The target is the archaeal DNA/RNA-binding protein Alba: MQRSSPPNHIFVGKKPVMSYAMSALIQLTQAGEIVVKARGMAISRAVDVAEIVTKRLGNGAFSVKDIRIGTEVVGEGSETRNVSSIEIVVGK

The starting design is an 86-residue minibinder: DEEEKEEILERALKLLLEEAVEYIKSGEFTEDLLDAFQSFLNFAFGKKVSKEAILEFLEALLEAKEYNGEMAEKAARIFFEFVRRQ

Predicted complex (target, then binder):
């Protein structure tokens, strides 16, 4: 059986960190695993979300399973640029 | 394990109340946070909790003097029990 991606991904944007943390908790309790994703200036906020869920909300039930970093190309044509990206896998 | 889930949800509610009060005091309580609050409560209790009820509860907490973490924990327990009985 092959798994190419988790069913629950949370892309962290400009909403309050706690809003993403609540969504993460809901999906964790339903699916057992999530991927918190962000790029550029939102990366620190993705880390905040993962830490809130594992350290404040989960009481030991969830932990960070994997952290993937990378580079994404954004923009089109001759006006592209590279931005850093992160994927944080949180699960039971 | 339903007992573990309830403990997680009660702990989350306590934290959410603490954060909401701080956001309101700073003038940064947004519709996005209210939406997230509602979604969490609807999930936790399996019923629809209105945004108006949430705001009224938060306003009552703000009117309490010397709000702190102990009061947040007590408030979360009371709110959780009240909504559960509905």
């Amino acid at each position: 059986m092959q798994r190419s991606s988790p069913p629950n991904h949370i892309f962290v944007g400009k909403k309050p960190v706690m809003s993403y943390a609540m969504s993460a908790l809901i999906q964790l309790t339903q699916a057992g695993e999530i991927v918190v994703k962000a790029r550029g200036m939102a990366i620190s906020r993705a880390v905040d979300v993962a830490e809130i869920v594992t350290k404040r909300l989960g009481n030991g039930a969830f932990s960070v399973k994997d952290i993937r970093i990378g580079t994404e190309v954004v923009g089109e044509g001759s006006e592209t640029r590279n931005v850093s990206s992160i994927e944080i896998v949180v699960g039971k | 394990d339903e007992e573990e889930k309830e403990e997680i949800l009660e702990r989350a509610l306590k934290l959410l109340l603490e954060e909401a009060v701080e956001y309101i005091k700073s003038g940064e309580f947004t519709e996005d946070l209210l939406d997230a609050f509602q979604s969490f409560l609807n999930f936790a209790f399996g019923k629809k909790v209105s945004k108006e009820a949430i705001l009224e509860f938060l306003e009552a907490l703000l009117e309490a003097k010397e709000y702190n973490g102990e009061m947040a924990e007590k408030a979360a327990r009371i709110f959780f029990e009240f909504v559960r009985r509905q």

The site on Alba includes a helical surface of hydrophobic side chains, M18, M22, L25, I26 and L57, along with the polar S19, T29 and Q30 and the charged R56. Loops add K15, P16, N59 and F62, among others. The binder meets it with two helices, presenting I8, R11, L15, L16 and E19 from the first and D32, L33, A36, F40 and F43 from the second. All structures and binding changes here are computed predictions, not observations. Each candidate is made from, and compared with, the best design so far, called the parent.

The first candidate carries I8A and L33T, and is predicted to be a far weaker binder than the parent. In the parent, I8 rests against Alba's L25 and F62, and L33 against its P16. Both edits remove hydrophobic bulk, which may loosen both helices at once, but the candidate cannot be placed reliably on the target, so its own contacts are unknown.

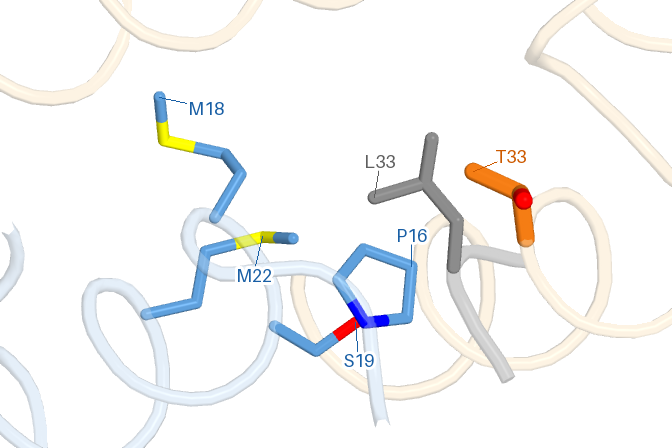
L33T is laid onto the parent's pose near Alba's P16 and M18, with the old side chain gray, the new one orange and target residues blue. Only one of the repeated predictions is pictured each time, with dashes for its possible hydrogen bonds; the description keeps to bonds found in a majority of the models.

The likely effect of I8S, R11F and E19L is that binding gets much weaker. These first-helix positions touch Alba at L25 and F62, at L57 and N59, and at M18, respectively. A hydrophobic residue turns polar while two charged ones turn hydrophobic, and with no dependable pose, the damage cannot be assigned among them.

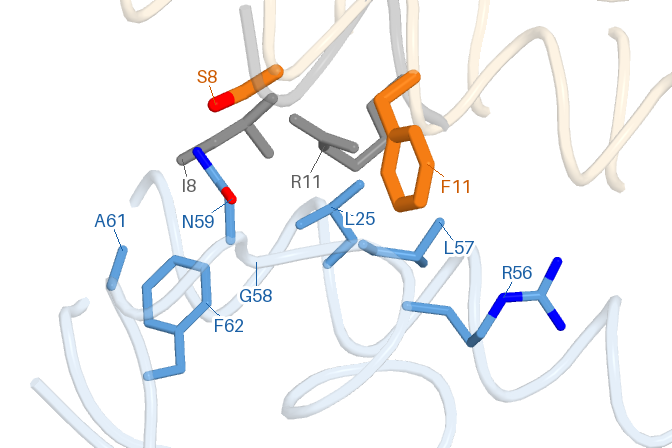
I8S and R11F are overlaid on the parent's pose beside Alba's L25, L57, N59 and F62.

Per the model, binding after L16Q and L33V moves sharply downward. The binder's L16 lies against Alba's M18 and M22, a greasy setting that probably suits glutamine's amide poorly, and valine at 33 has less reach toward Alba's P16. No trustworthy complex emerges to test either idea.

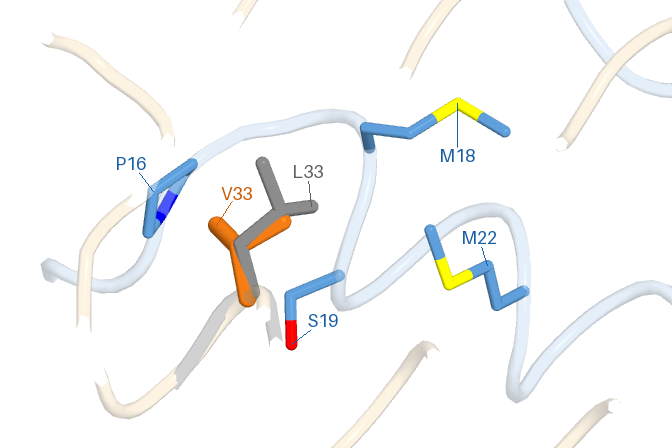
L33V is shown with Alba's P16, M18, S19 and M22.

If E4R and F40S are made, binding is likely to be far poorer. The parent's E4 only grazes Alba's A61, whereas F40, on the second helix, sits against Alba's M22. Losing that aromatic ring is the more obvious suspect, though the charge reversal may contribute and the new binding geometry is uncertain.

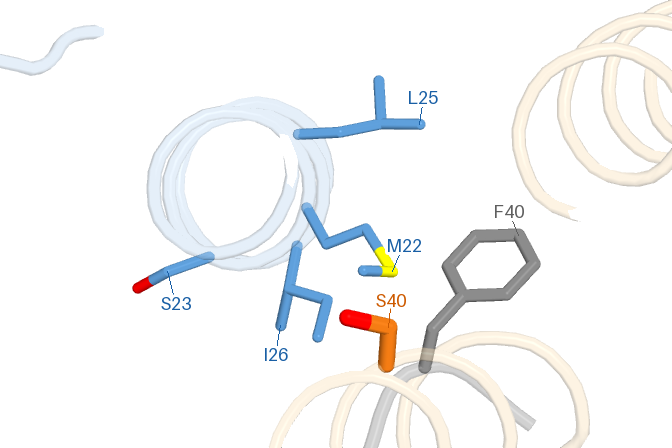
F40S is overlaid on the parent's pose near Alba's M22, L25 and I26.

The candidate with E19D and D32Q is predicted to be the stronger binder. Where E19 leaned on Alba's M18, the shorter D19 forms a salt bridge with Alba's R56, plausibly a better home for a carboxylate. Q32 keeps the contact with Alba's K15 and adds P16, but gives up a backbone hydrogen bond to S19. Elsewhere, the binder's R11 gains a hydrogen bond to Alba's N59, its L9 and L16 reach Alba's T29 and L57, and some packing by its I8, L15 and F43 is lost. Both edits are carried forward.

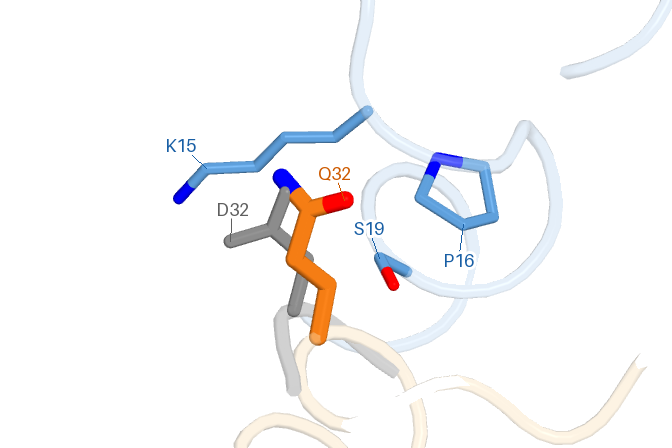
D32Q is shown beside Alba's K15, P16 and S19.

The expected effect of E4D, I8E and R11K is much weaker binding. The parent's I8 now nestles among Alba's G58, A61 and F62, where a glutamate would probably pay heavily for shedding water. Lysine might also fail to reproduce R11's hydrogen bond to Alba's N59. Both are inferences, since the candidate finds no convincing pose.

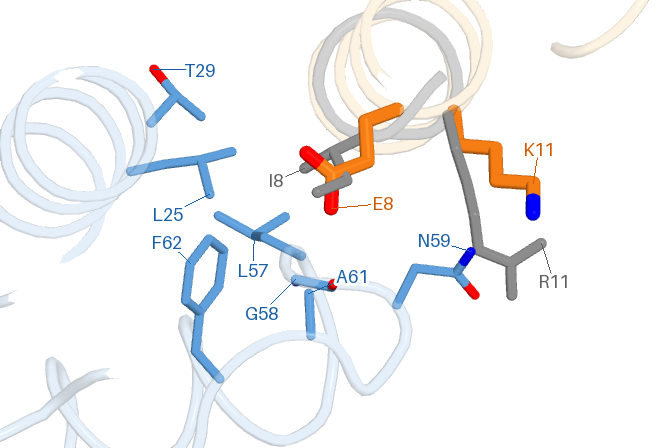
I8E and R11K are overlaid on the parent's pose near Alba's G58, N59, A61 and F62.

With L15I and A36S, modelled binding moves upward. Isoleucine at 15 touches Alba's R56 and L57, just as leucine did. On the second helix, A36 lay against Alba's S19 and M22, and serine now hydrogen-bonds to that S19. A small hydroxyl finding a polar partner is an attractive explanation, although the reshaped side chain at 15 may help too. The parent takes on both edits.

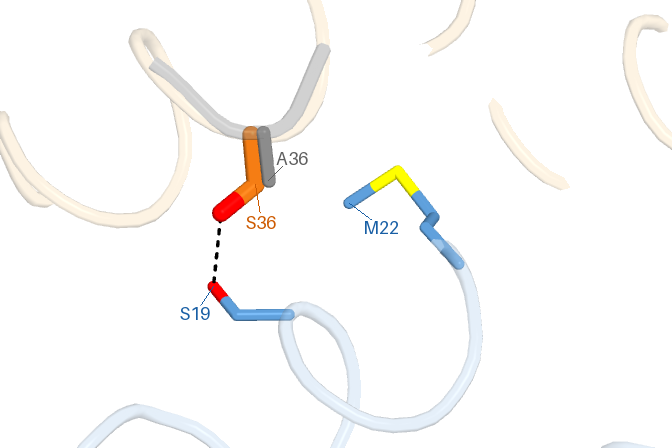
A36S is shown with Alba's S19 and M22.

If L16I, F29G and Q32D are made, binding is likely to be poorer. I16 holds Alba's M22 but lets go of L57, while D32 touches Alba's K15 as well as P16. The binder's L33 loses that proline, and its Y23 shifts there from Alba's M18. F29 had no lasting target contact and G29 only brushes Alba's P16, so any cost from glycine may come through a floppier binder loop.

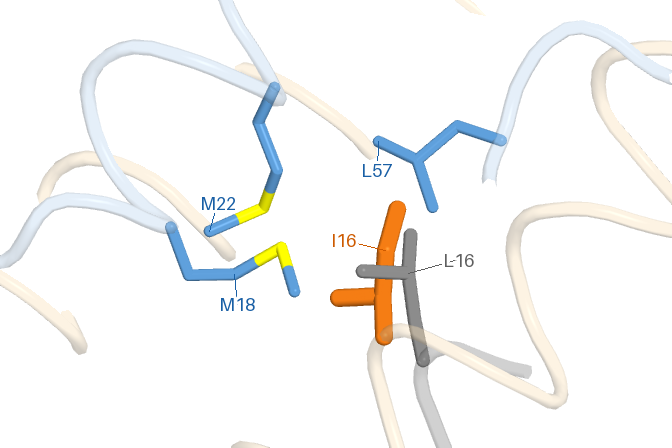
L16I is shown among Alba's M18, M22 and L57.

Built with L33I and A75L, the next candidate is predicted to be neither stronger nor weaker. Isoleucine preserves leucine's contacts with Alba's P16 and M18, and position 75, on the fourth helix, stays out of the interface. The binder's I8 and F37 pick up Alba's G58 and M18 without evident benefit, and the parent stands.

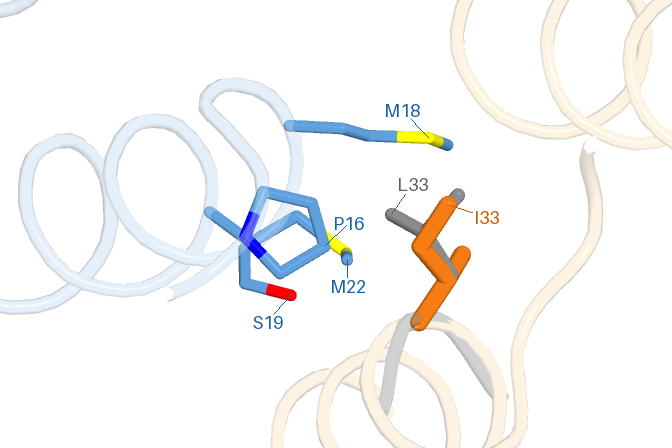
L33I is shown against Alba's P16 and M18.

The likely effect of K5Y, D19Q and S36N is that binding gets far weaker. Each alters a polar link in the parent: K5 hydrogen-bonds to the backbone of Alba's T29, D19 pairs with its R56, and S36 bonds to its S19. Glutamine cannot supply the charge for a salt bridge, and asparagine may crowd the space serine fills, but no reliable pose shows what happens.

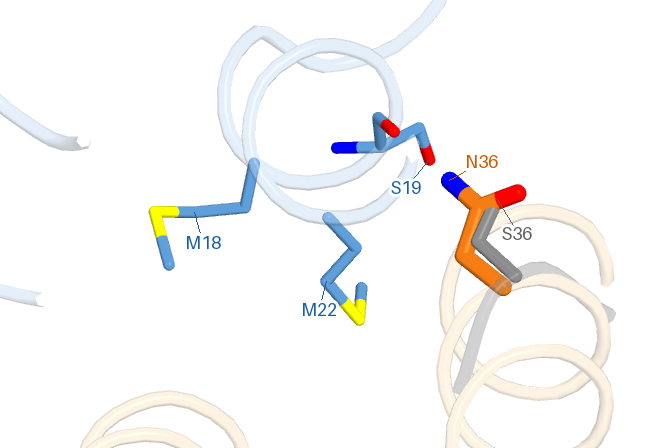
S36N is overlaid on the parent's pose by Alba's M18, S19 and M22.

Per the model, binding after Q32D and F45V moves upward. Restoring D32 keeps the contact with Alba's P16 and recovers the backbone hydrogen bond to its S19, while the binder's I8 gains Alba's G58. Loop position 45 has no persistent target contact either way, though an indirect effect is possible. Q32D also appeared in a losing combination, so it cannot take the credit alone. Both edits join the parent.

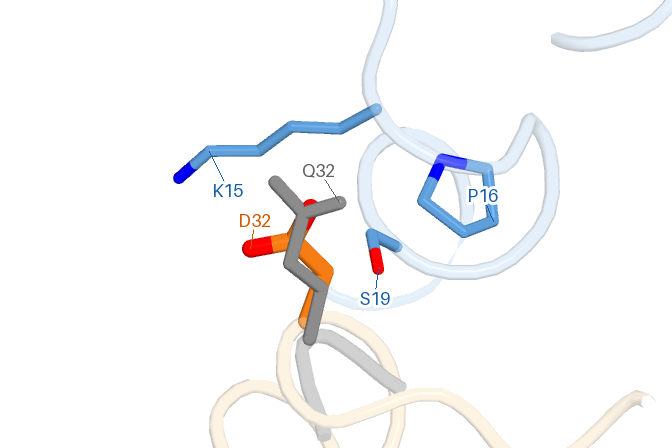
Q32D is shown next to Alba's K15, P16 and S19.

With L16M and D19L, binding is likely to be much poorer. Methionine at 16 retains Alba's M22 and trades L57 for L25. Leucine at 19 settles on Alba's M18, abandoning the salt bridge to R56, and the binder's L33 loses Alba's P16. Both candidates that remove the charge of D19 fare badly, which suggests that the bridge matters.

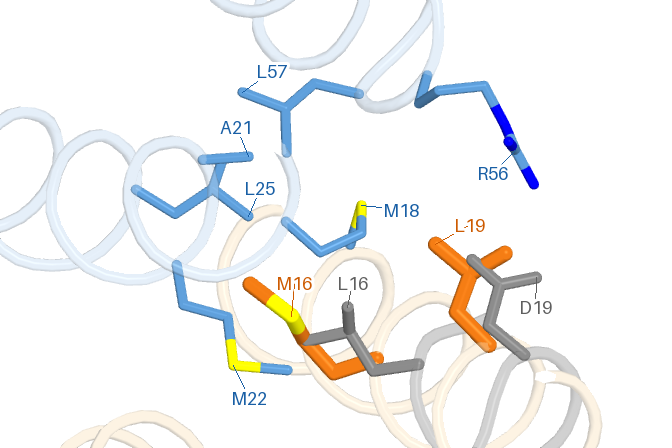
L16M and D19L are shown with Alba's M18, M22, L25, R56 and L57.

The T30A and S39Q candidate is computed to be by far the weaker binder. The parent's T30, in a loop, and S39, on the second helix, only skim Alba's P16 and I26, and their replacements make no lasting contact. D32 also loses its backbone bond to Alba's S19, and L33 its contact with Alba's M18. The edited residues' own contacts hardly explain so large a drop; perhaps T30 helps set up the start of the second helix.

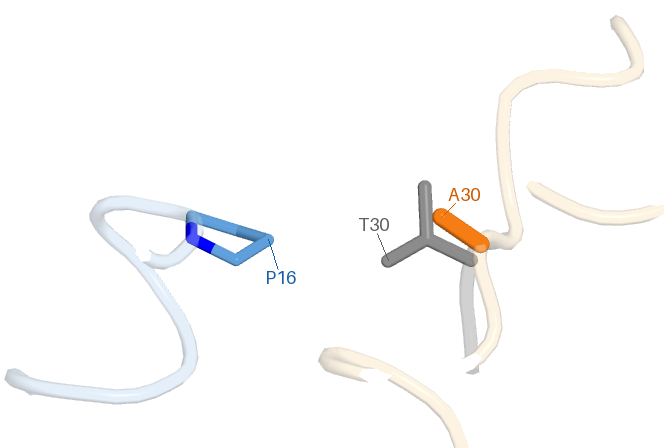
T30A is shown beside Alba's P16.

The predicted effect of A12V and L33M is that binding weakens greatly. The binder's A12 already touches Alba's L57, so branched valine may not fit. Methionine at 33 brings a longer, more flexible chain to Alba's P16 and M18. The candidate's placement is too uncertain to separate these possibilities.

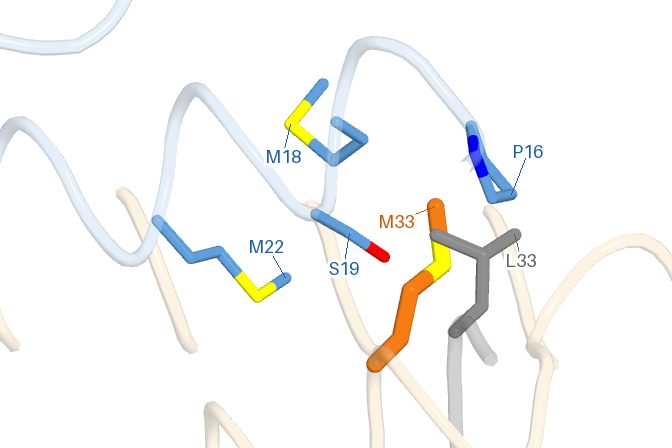
L33M is shown near Alba's P16, M18 and M22.

After R11N, L16I and E66K, modelled binding moves upward. N11 still touches Alba's N59 but lacks arginine's hydrogen bond, I16 keeps Alba's M22 without L57, and K66, on the third helix, makes no regular target contact. The contacts do not explain the gain. All three edits are carried forward, including L16I, which was earlier part of a losing set: a group's result is not a verdict on each member.

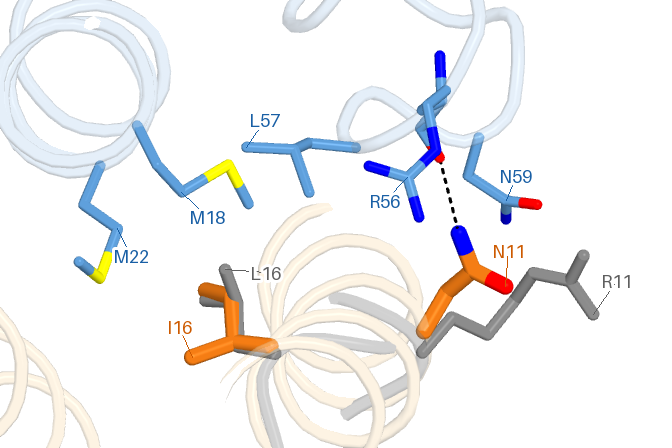
L16I and R11N are shown with Alba's M22, L57 and N59.

If I8L and L33I are made, binding is likely to be poorer. Leucine at 8 keeps Alba's F62 but leaves G58 and A61 for L25, and I33 holds Alba's P16 without M18. A salt bridge from the binder's E4 to Alba's K92 also disappears. These edits merely move a branch point, so shape seems to matter beyond hydrophobicity.

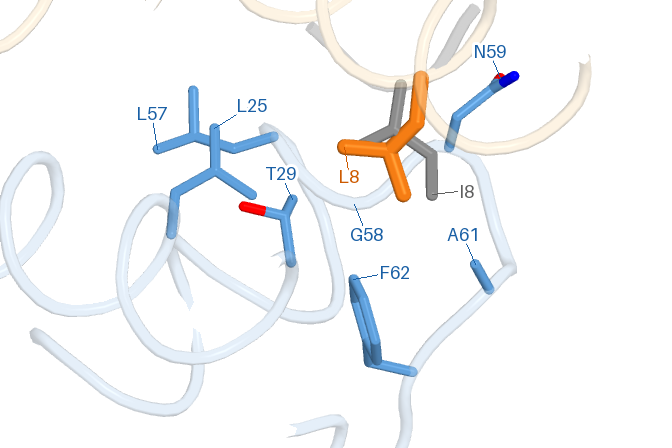
I8L is shown among Alba's L25, G58, A61 and F62.

The candidate carrying K25A and L33I is predicted to be the weaker binder. Binder position 25 does not engage the target before or after. I33 again misses Alba's M18, and the binder's K5 stops packing against Alba's T29, although I16 gains Alba's L57. L33I was tolerated in an earlier parent, so any cost it has may depend on its surroundings.

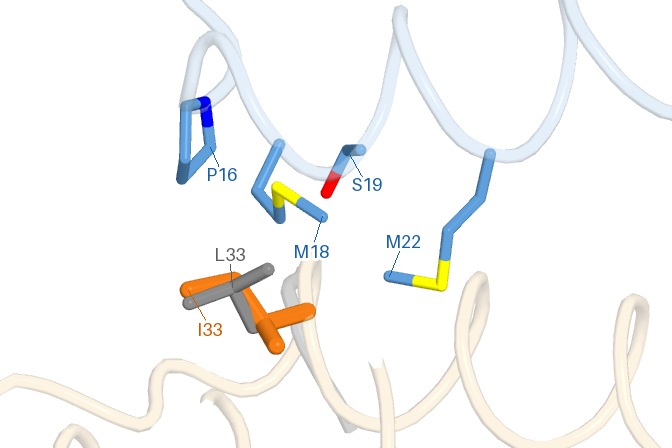
L33I is shown with Alba's P16, M18, S19 and M22.

The likely effect of I8L, L33I and S39I is that binding gets weaker. Here I33 keeps Alba's P16 and M18 and adds a backbone hydrogen bond to S19, while I39, like serine, only grazes Alba's I26. The trouble may lie in the first helix: L8 exchanges Alba's A61 for L25, E4 loses Alba's K92, and K5 loses its packing against Alba's T29.

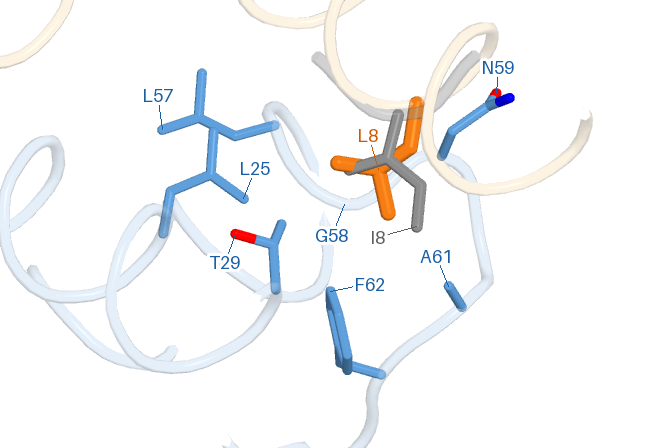
I8L is shown near Alba's L25, T29, G58 and F62.

Per the model, binding after F29G and F43A moves steeply downward. The parent's F43 spans Alba's I26 and Q30, whereas alanine reaches only I26, and the binder's D32 loses Alba's P16. The missing ring is a plausible cause, but both candidates containing F29G lose ground, so the loop may share the blame.

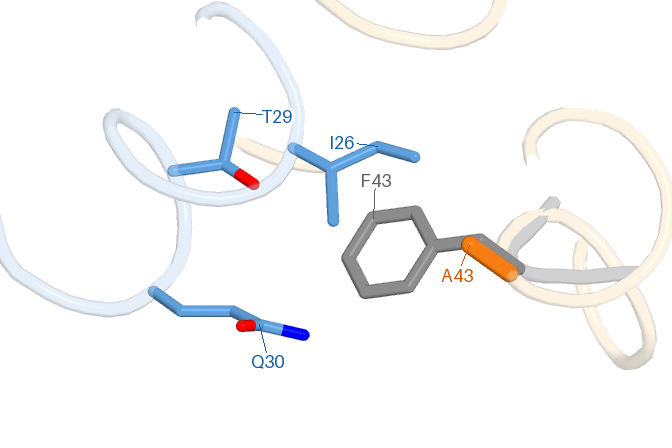
F43A is shown with Alba's I26, T29 and Q30.

The best design overall is the candidate that added R11N, L16I and E66K. It also carries L15I, E19D, A36S and F45V, with position 32 back at aspartate. It is predicted to bind far better than the start, through a confidently modelled interface.

Its sequence is: DEEEKEEILENALKIILEDAVEYIKSGEFTEDLLDSFQSFLNFAVGKKVSKEAILEFLEALLEAKKYNGEMAEKAARIFFEFVRRQ

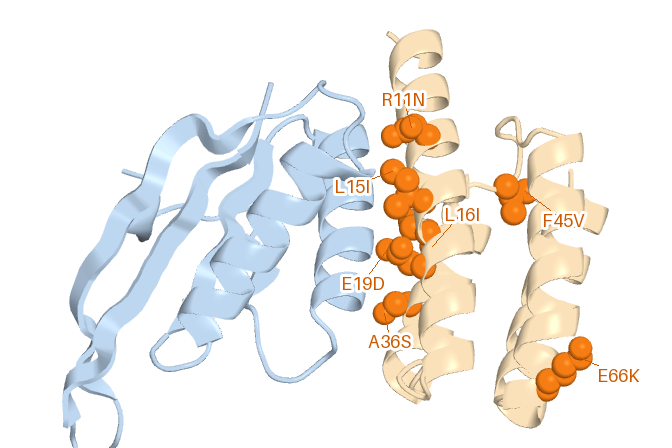
The final complex shows Alba in pale blue and the binder in pale orange, with side chains that differ from the start as orange spheres.

Against Alba, the predictions favor two helices with closely fitted hydrophobic side chains and a few well-placed polar ones, though every edit was judged in company. On the first helix, they favor isoleucine at 8 against Alba's G58, A61 and F62, a small A12 and an aliphatic I15 against its L57, and a branched hydrophobic residue at 16 against its M22. Around these, D19 and E4 pair with Alba's R56 and K92, and K5 bonds to the backbone of its T29.

On the second helix, they favor D32 beside Alba's K15 and P16, leucine at 33 over its P16 and M18, serine at 36 bonding to its S19, and the rings of F40 and F43 covering its surface from M22 to Q30. They argue against small or polar replacements for the hydrophobic anchors, removing the charge at 19, and added bulk at 12 or 36. They also counsel caution with leucine at 8, and with the binder's F29, T30 and S39, which may matter more than their sparse contacts suggest.